The site on this ABM domain-containing protein from an Alphaproteobacteria bacterium posed a mixed chemical problem. Its helices exposed methionine, valine, leucine and aromatic side chains among polar and charged ones, so a partner had to cover a greasy surface without stranding the hydrogen-bonding groups around it. All structures and outcomes described here reflect a computer model's view of the interface, and none was measured in a laboratory.

Target sequence: MYQVTITNTFPSDSDCDMFIMVLQQQWPNFINRLPEARMDIFRSEKDQNVMQASWTFQSKEQAAEMQAIADHIILPYRKKLMPKVVRFEGEFVATVSESEN

Starting minibinder, 87 residues: MRPLLRHLLRLYRRNVGADDDDARAAQRAIDRGASEEELIALARRLFRAVNRRYDRLTPEDKHQFDFIKDVFRDEIEFYEAQKAANQ

Backbone model:
Amino acid sequence: MYQVTITNTFPSDSDCDMFIMVLQQQWPNFINRLPEARMDIFRSEKDQNVMQASWTFQSKEQAAEMQAIADHIILPYRKKLMPKVVRFEGEFVATVSESEN
Amino acid sequence: MRPLLRHLLRLYRRNVGADDDDARAAQRAIDRGASEEELIALARRLFRAVNRRYDRLTPEDKHQFDFIKDVFRDEIEFYEAQKAANQ
């Protein structure tokens, strides 16, 4: 299991709104090429011009496949909206949950 | 098409008509999950109405309108390609 999070800080709240719209518009047509992959969209509670796309993948290879698709269907729009972008990637290590008894 | 139509409808309500027949028709189509063909037809109607008032839009609304129009053009290209492939 592999995670990619992409945090975008846009020049305005409305640019952030429009990017969230692009993600919701574009990804349903292509996400079936990424079996078992999941994207969750979060908006910063403190700063409404900040959002995060949080991806969970089966593997690092699937994350690369996502990026290849996104380069065509997302990146052109993200470039037009001019966000500052911070990326995190990582392998799954552990889940912490309450003890069973 | 629903995410795009929802944003376009906000611009339409702000600049054309907050609760006219076209605004209500678009809202109903979004709420019931209308067919892609119906959503596209409604979007075209709202685009024409907002475009007639383009010079009166604020700079921010012009920016949003132009961006949404680019997304719409690409979605139409995708939709038409899918239709052709399914023949």
């Amino acid at each position: 299991m592999y995670q990619v999070t992409i945090t975008n800080t846009f020049p305005s709240d409305s640019d952030c709104d429009m990017f969230i719209m692009v993600l919701q518009q574009q990804w349903p047509n292509f996400i079936n090429r990424l079996p078992e992959a999941r994207m969750d969209i979060f908006r910063s509670e403190k700063d409404q011009n900040v959002m995060q796309a949080s991806w969970t993948f089966q593997s690092k290879e699937q994350a690369a496949e996502m990026q290849a698709i996104a380069d065509h269907i997302i990146l052109p729009y993200r470039k037009k909206l001019m966000p500052k972008v911070v990326r995190f990637e990582g392998e799954f290590v552990a889940t912490v949950s309450e003890s069973e008894n | 098409m629903r995410p795009l139509l929802r944003h376009l409808l906000r611009l339409y309500r702000r600049n054309v008509g907050a609760d006219d027949d076209d605004a209500r028709a678009a809202q109903r189509a979004i709420d019931r999950g209308a067919s892609e063909e119906e959503l596209i037809a409604l979007a075209r109607r709202l685009f024409r109405a907002v475009n007639r008032r383009y010079d009166r839009l604020t700079p921010e609304d012009k920016h949003q309108f132009d961006f949404i129009k680019d997304v719409f053009r690409d979605e139409i290209e995708f939709y038409e390609a899918q239709k052709a492939a399914n023949q």

The binder met the target through its first and fourth helices. Each trial applied a set of swaps to the template, meaning the best design so far.

Trial 1 combined H7S, R10N and A26S. His7 had rested on the target's Asp17 and Met21, Arg10 had formed a salt bridge with Asp17, and Ala26 had no stable partner. With these swaps, predicted binding improved, and the variant became the template. Ser7 only grazed Met18 and Met21, and the salt bridge disappeared. However, the binder's Glu60 and Gln64 engaged the target's Ser14 more fully and its Ile68 reached Met18, so trimming helix 1 may have let helix 4 settle closer.

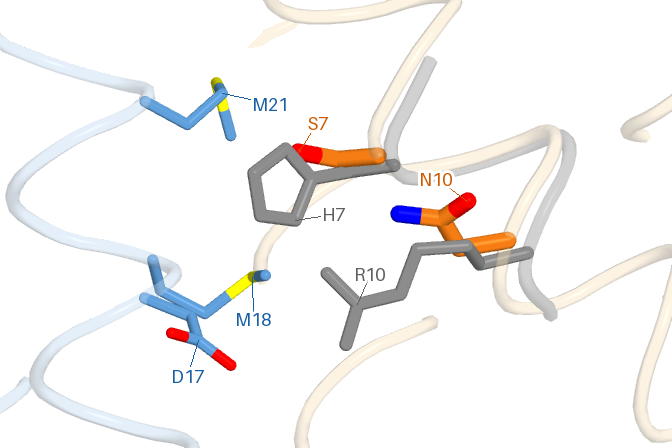
H7S and R10N near the target's Asp17, Met18 and Met21, with old side chains in gray, new ones in orange and target residues in blue. Here and below, any dashes link polar atoms that lie close in one sampled model; the text counts only contacts that most of the models share.

Trial 2 introduced N10K, G17A and E60D. Of the old residues, only Glu60 had a steady contact, with the target's Ser14. Once these swaps were included, binding was expected to increase, and all were carried forward. Asp60 hydrogen-bonded to Ser14, while Lys10 and Ala17 stayed free of the target. The shorter carboxylate may have suited the serine hydroxyl, although its contribution was not isolated.

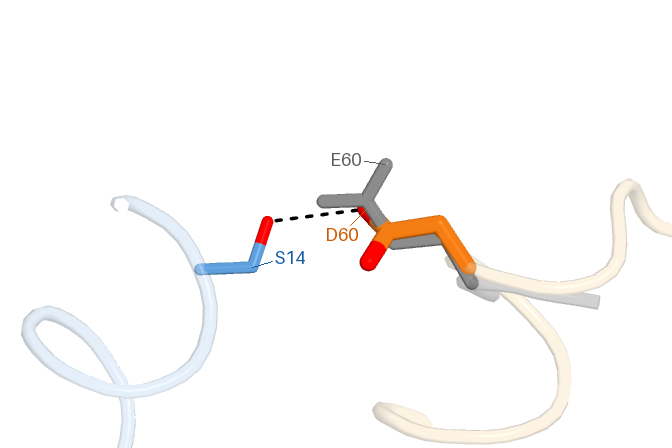
E60D beside the target's Ser14.

Trial 3 made M1V, L4T and R6Y. Met1 and Arg6 had brushed the target's Gln25 and Gln24, respectively, and Leu4 had a backbone hydrogen bond to Gln25. For this variant, binding was predicted to be weaker than the template's, so it was set aside. Val1 took over the backbone bond, Thr4 made only glancing contacts, and Tyr6 had no lasting partner. Threonine, a poorer helix former than leucine, may have unsettled the start of helix 1.

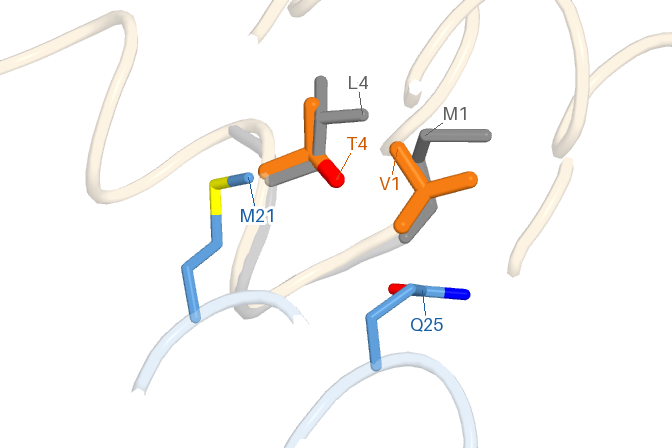
L4T and M1V near the target's Met21 and Gln25.

Trial 4 combined R53A, I68L and Y79N. Ile68 had lain against the target's Met18, whereas Arg53 and Tyr79 had no regular contact. With these swaps, modelled binding held about steady, and the template was retained. Leu68 still covered Met18, although the binder's Phe67 lost Met21. A similarly sized hydrophobic residue apparently served the same purpose.

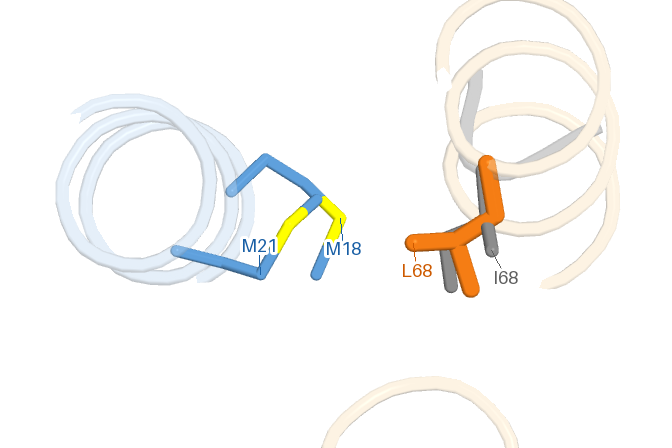
I68L near the target's Met18 and Met21.

Trial 5 introduced M1I, Q64M and F67M. Met1 had grazed the target's Gln25, Gln64 had hydrogen-bonded to Ser14 and leaned on Met18, and Phe67 had nestled among Met18, Met21, Val22, Tyr77, Lys80 and Leu81. Binding was expected to decrease sharply, and the variant was dropped. Ile1 made a backbone bond to Gln25, and Met64 traded its hydrogen bond for added packing on Asp15. Met67 lost Met21 and Val22, suggesting that a flexible chain filled this hydrophobic patch less well than a ring.

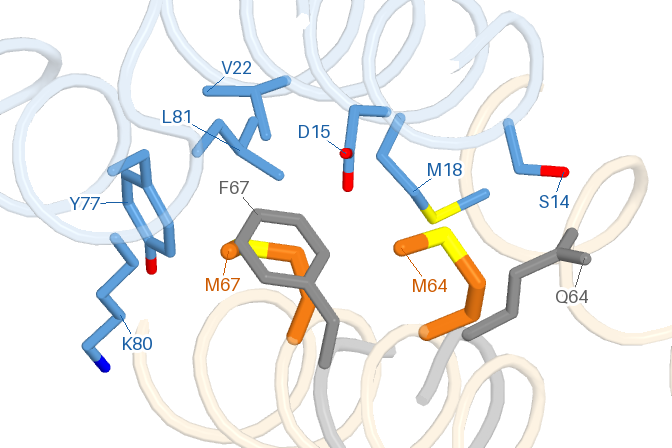
F67M and Q64M with the target's Ser14, Asp15, Met18, Val22, Tyr77, Lys80 and Leu81.

Trial 6 made M1Y, Q64I and F78M. Met1 had skimmed the target's Gln25, Gln64 had contacted Ser14 and Met18, and Phe78 had rested on Phe30. Predicted binding was much weaker than the template's, which stayed in place. Tyr1 remained peripheral, Ile64 kept the packing without the hydrogen bond, and Met78 made no stable contact. Losing the aromatic pairing with Phe30 was a plausible cause.

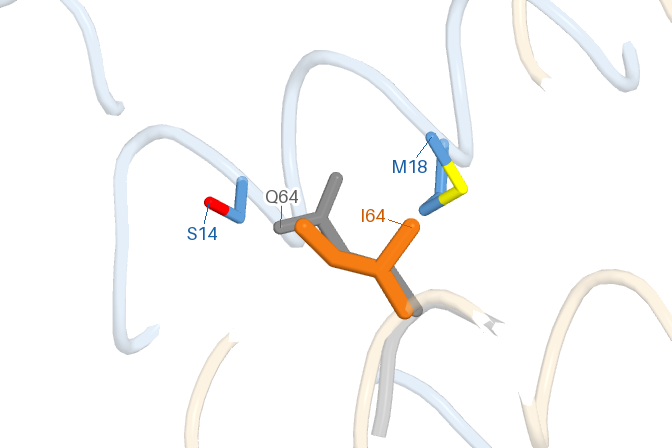
Q64I beside the target's Ser14 and Met18.

Trial 7 combined P3S, L4Q and H63K. Pro3 had sat against the target's Gln24 and Gln25, Leu4 had bonded to Gln25 through the backbone, and His63 had hydrogen-bonded to Asp15. With these swaps, predicted binding weakened greatly, and none was kept. The variant could not be placed reliably on the target, so contacts offered no explanation.

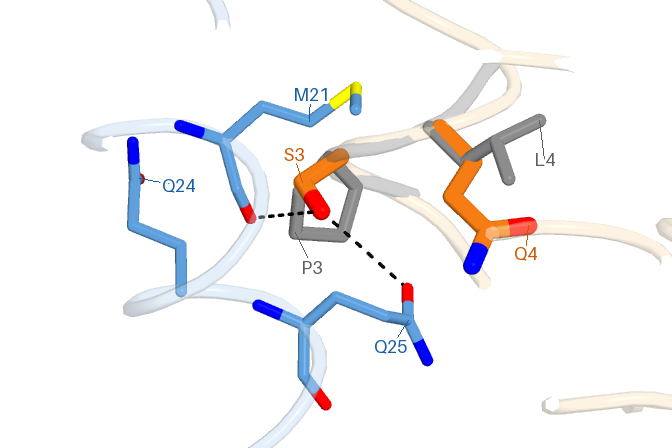
P3S and L4Q near the target's Met21, Gln24 and Gln25.

Trial 8 introduced P3Q, D70E and D74Y. Pro3 had covered the target's Gln24 and Gln25, Asp70 had formed a salt bridge with Lys80, and Asp74 had hydrogen-bonded to Tyr77. Binding was expected to fall far below that of the template, which was retained. Glu70 preserved the salt bridge, but Gln3 held only Gln24, and Tyr74 left Tyr77 for Gln26. Either lost contact could have contributed.

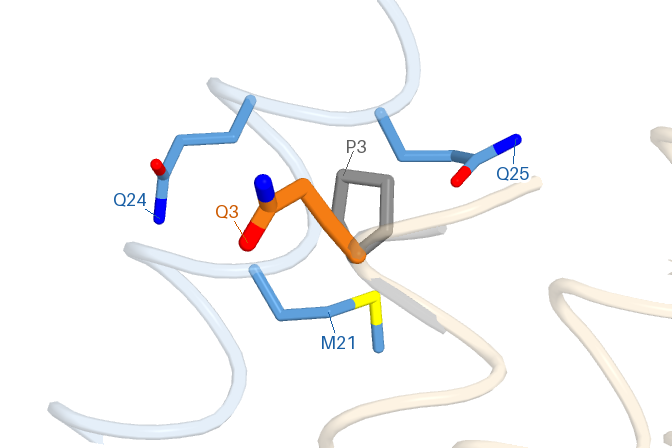
P3Q near the target's Met21, Gln24 and Gln25.

Trial 9 made P3A, F67M and D74E. Pro3 had touched the target's Gln24 and Gln25, Phe67 had occupied the hydrophobic patch, and Asp74 had bonded to Tyr77. For this variant, binding was predicted to be much weaker, and it was discarded. Ala3 and Glu74 kept their partners and added hydrogen bonds, while the binder's Gln64 lost its bond to Ser14. Met67 again missed Met21 and Val22, strengthening the inference that the ring mattered.

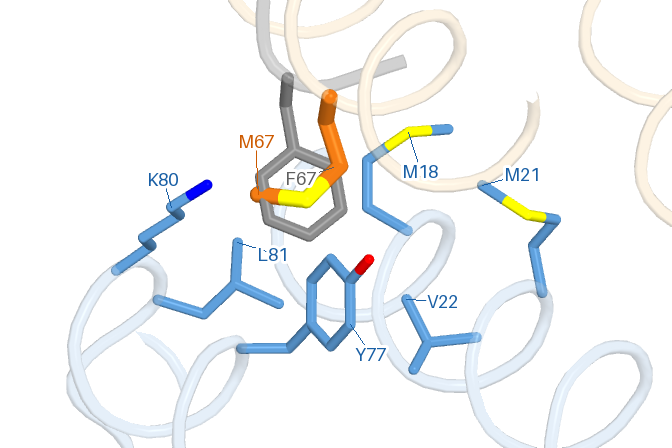
F67M among the target's Met18, Met21, Val22, Tyr77, Lys80 and Leu81.

Trial 10 combined D60N, Q64M and D74N. Asp60 and Gln64 had hydrogen-bonded to the target's Ser14, with Gln64 also resting on Met18, and Asp74 had bonded to Tyr77. With these swaps, modelled binding stayed roughly level, leaving the template unchanged. Both asparagines preserved their hydrogen bonds, and Met64 kept the packing. Neither negative charge seemed essential, as befitted neutral hydroxyl partners, and Q64M alone was unlikely to explain trial 5.

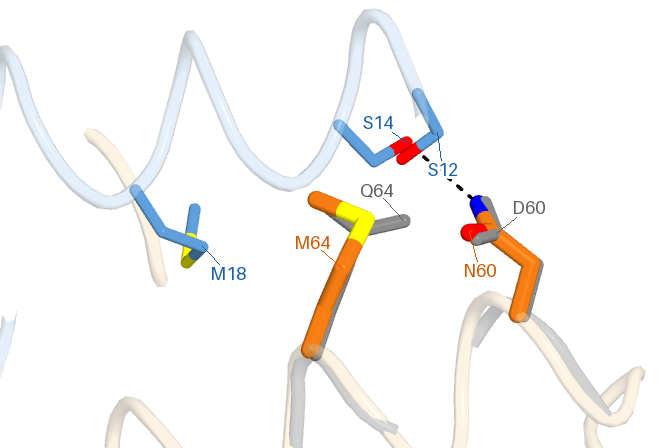
Q64M and D60N near the target's Ser12, Ser14 and Met18.

Trial 11 introduced L4A, H63I and D70N. The old residues had bonded to the target's Gln25, Asp15 and Lys80, respectively. Binding was expected to decrease steeply, and the swaps were not kept. Ala4 retained the backbone bond, but Ile63 lost Asp15 and Asn70 scarcely reached Lys80. Removing the partners of these charged target residues was probably costly.

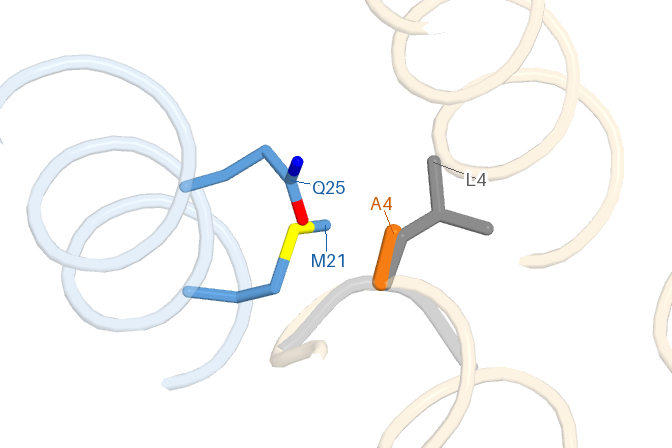
L4A near the target's Met21 and Gln25.

Trial 12 made H63Q, I68N and F78L. His63 had bonded to the target's Asp15, Ile68 had covered Met18, and Phe78 had met Phe30. Predicted binding was far weaker than the template's, and the variant was dropped. Gln63 kept the hydrogen bond, but Asn68 left Met18 and Leu78 touched Asn29 instead of Phe30. Reduced nonpolar coverage was a likely reason.

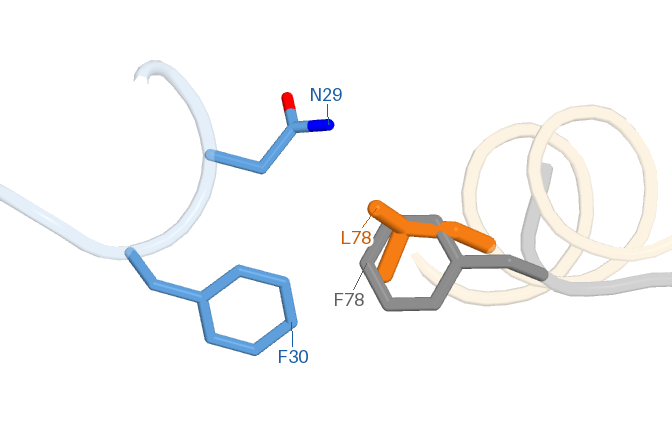
F78L beside the target's Asn29 and Phe30.

Trial 13 combined R2L, L4H and Q64E. Arg2 had brushed the target's Gln25, Leu4 had made its backbone bond there, and Gln64 had engaged Ser14 and Met18. With these swaps, predicted binding weakened sharply, so the template stood. No dependable binding arrangement emerged, leaving the cause unresolved.

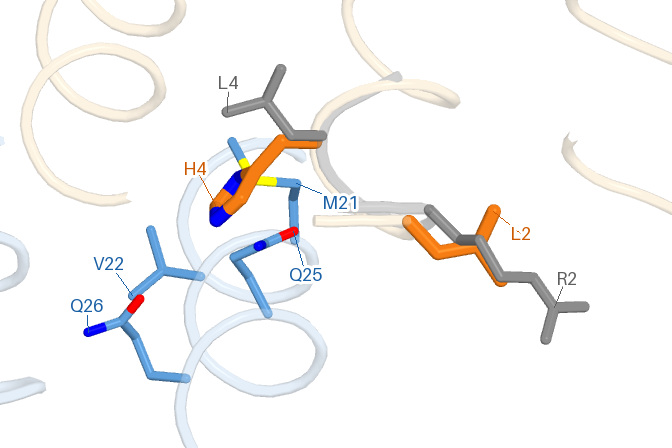
L4H and R2L, overlaid on the template's pose, near the target's Met21, Val22, Gln25 and Gln26.

Trial 14 introduced R53A, Q64M and E75A. Arg53 had no steady partner, Gln64 had contacted the target's Ser14 and Met18, and Glu75 had only skirted Gln25, Gln26 and Asn29. Once these swaps were included, binding was expected to increase, and the variant became the template. Met64 packed on Ser14 and Met18, Ala75 just touched Gln25, and the binder's Leu4 lost its backbone bond. R53A and Q64M had each appeared in a level trial, so the gain may have come from removing a poorly paired charge at position 75, or from the combination.

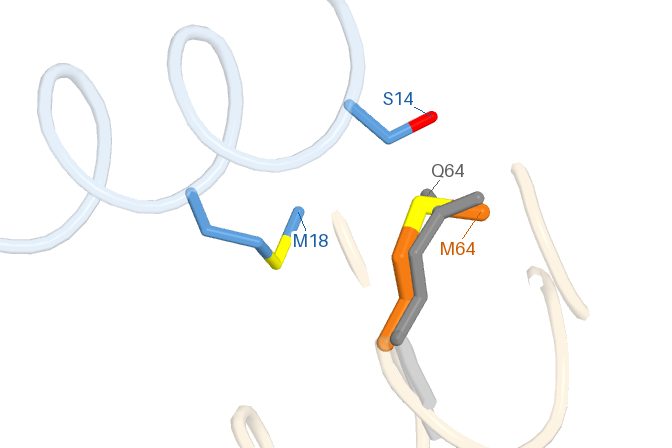
Q64M against the target's Ser14 and Met18.

Trial 15 made N15T, D55G and R73D, all at binder positions without stable target contacts. For this variant, predicted binding was about on par with the template's, and it was not adopted. The new residues also stayed clear of the target, which probably explained the tolerance despite small shifts in helix 4's contacts.

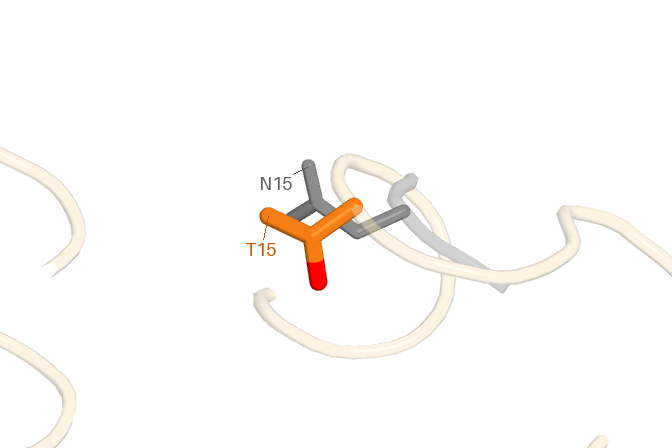
N15T, with no target residue close enough to be drawn.

Trial 16 combined P3I, S7K and F78N. Pro3 had rested on the target's Gln24 and Gln25, Ser7 had grazed Met18 and Met21, and Phe78 had covered Asn29 and Phe30. With these swaps, modelled binding weakened greatly, and none was retained. Lys7 gained a salt bridge to Asp17, Ile3 shifted from Gln25 to Met21, and Asn78 touched only Phe30. The binder's Asp60 and Met64 both lost Ser14, suggesting that added bulk on helix 1 displaced helix 4.

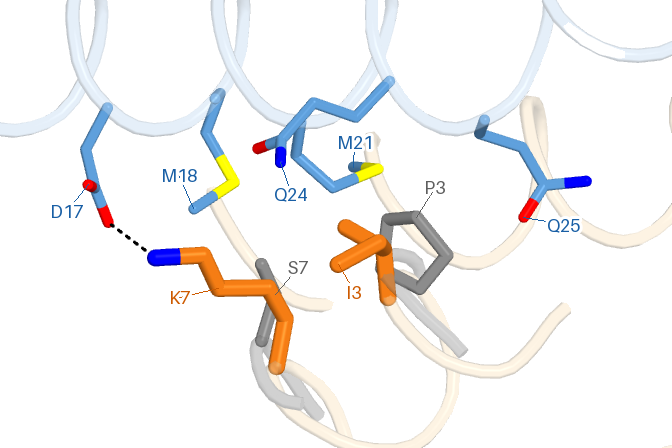
P3I and S7K near the target's Asp17, Met18, Met21, Gln24 and Gln25.

Trial 17 introduced P3S, M64L and F78L. Pro3 had contacted the target's Gln24 and Gln25, Met64 its Ser14 and Met18, and Phe78 its Asn29 and Phe30. Binding was expected to decrease relative to the template, which was kept. Leu64 preserved the packing, but Ser3 lost Gln25, Leu78 again missed Phe30, and the binder's Asp60 released Ser14. These losses at the edges of the site may have added up.

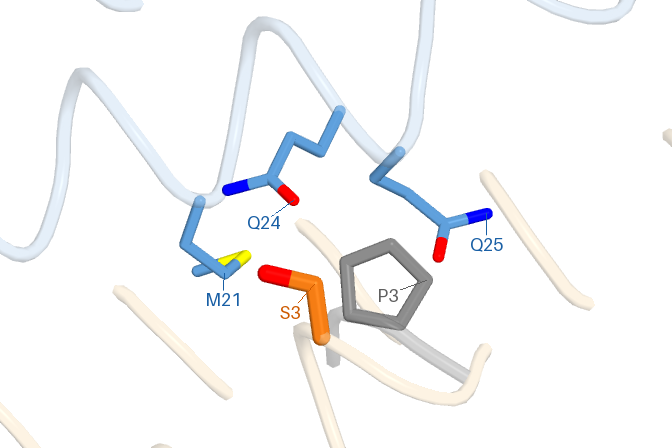
P3S near the target's Met21, Gln24 and Gln25.

Trial 18 made D60E, F67Y and V71T. Asp60 had bonded to the target's Ser14, Phe67 had filled the hydrophobic patch, and Val71 had lain on Met21 and Tyr77. Predicted binding was much weaker than the template's, and the variant was set aside. Glu60 kept its hydrogen bond. Tyr67 bonded to the backbone of Tyr77 but lost Met21, while Thr71 exchanged Tyr77 for Gln25. The added hydroxyls probably suited this nonpolar surface poorly.

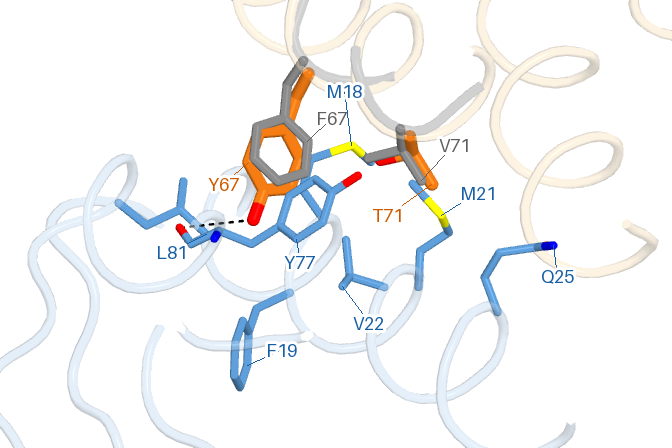
F67Y and V71T with the target's Met18, Met21, Val22, Gln25, Tyr77 and Leu81.

The best design was that of trial 14, with a confidently modelled interface and predicted binding far stronger than at the start. It carried H7S, R10K, G17A, A26S, R53A, E60D, Q64M and E75A.

Final sequence: MRPLLRSLLKLYRRNVAADDDDARASQRAIDRGASEEELIALARRLFRAVNRAYDRLTPDDKHMFDFIKDVFRDAIEFYEAQKAANQ

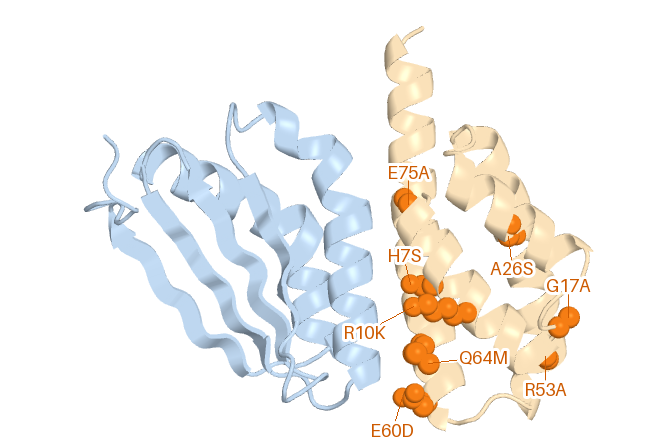
The final complex, with the target in pale blue, the binder in pale orange and side chains that differ from the start as orange spheres.

Because swaps were always grouped, individual preferences remained inferences. The predictions favored a hydrophobic face on binder helix 4: Phe67 in the patch spanning the target's Met18, Met21, Val22, Tyr77 and Leu81, Val71 on Met21 and Tyr77, isoleucine or leucine at 68 and methionine at 64 on Met18, and Phe78 against Asn29 and Phe30. Around it, they favored short hydrogen-bonding residues, aspartate or asparagine, at 60 and 74 for the target's Ser14 and Tyr77, with His63 for Asp15 and Asp70 for Lys80. On helix 1, the preferred designs kept Pro3 against Gln24 and Gln25, retained Leu4 and had a small residue at 7. The predictions argued against replacing either interface phenylalanine, putting polar groups at 68 or 71, and seeking a salt bridge to the target's Asp17 at the expense of helix 4's fit.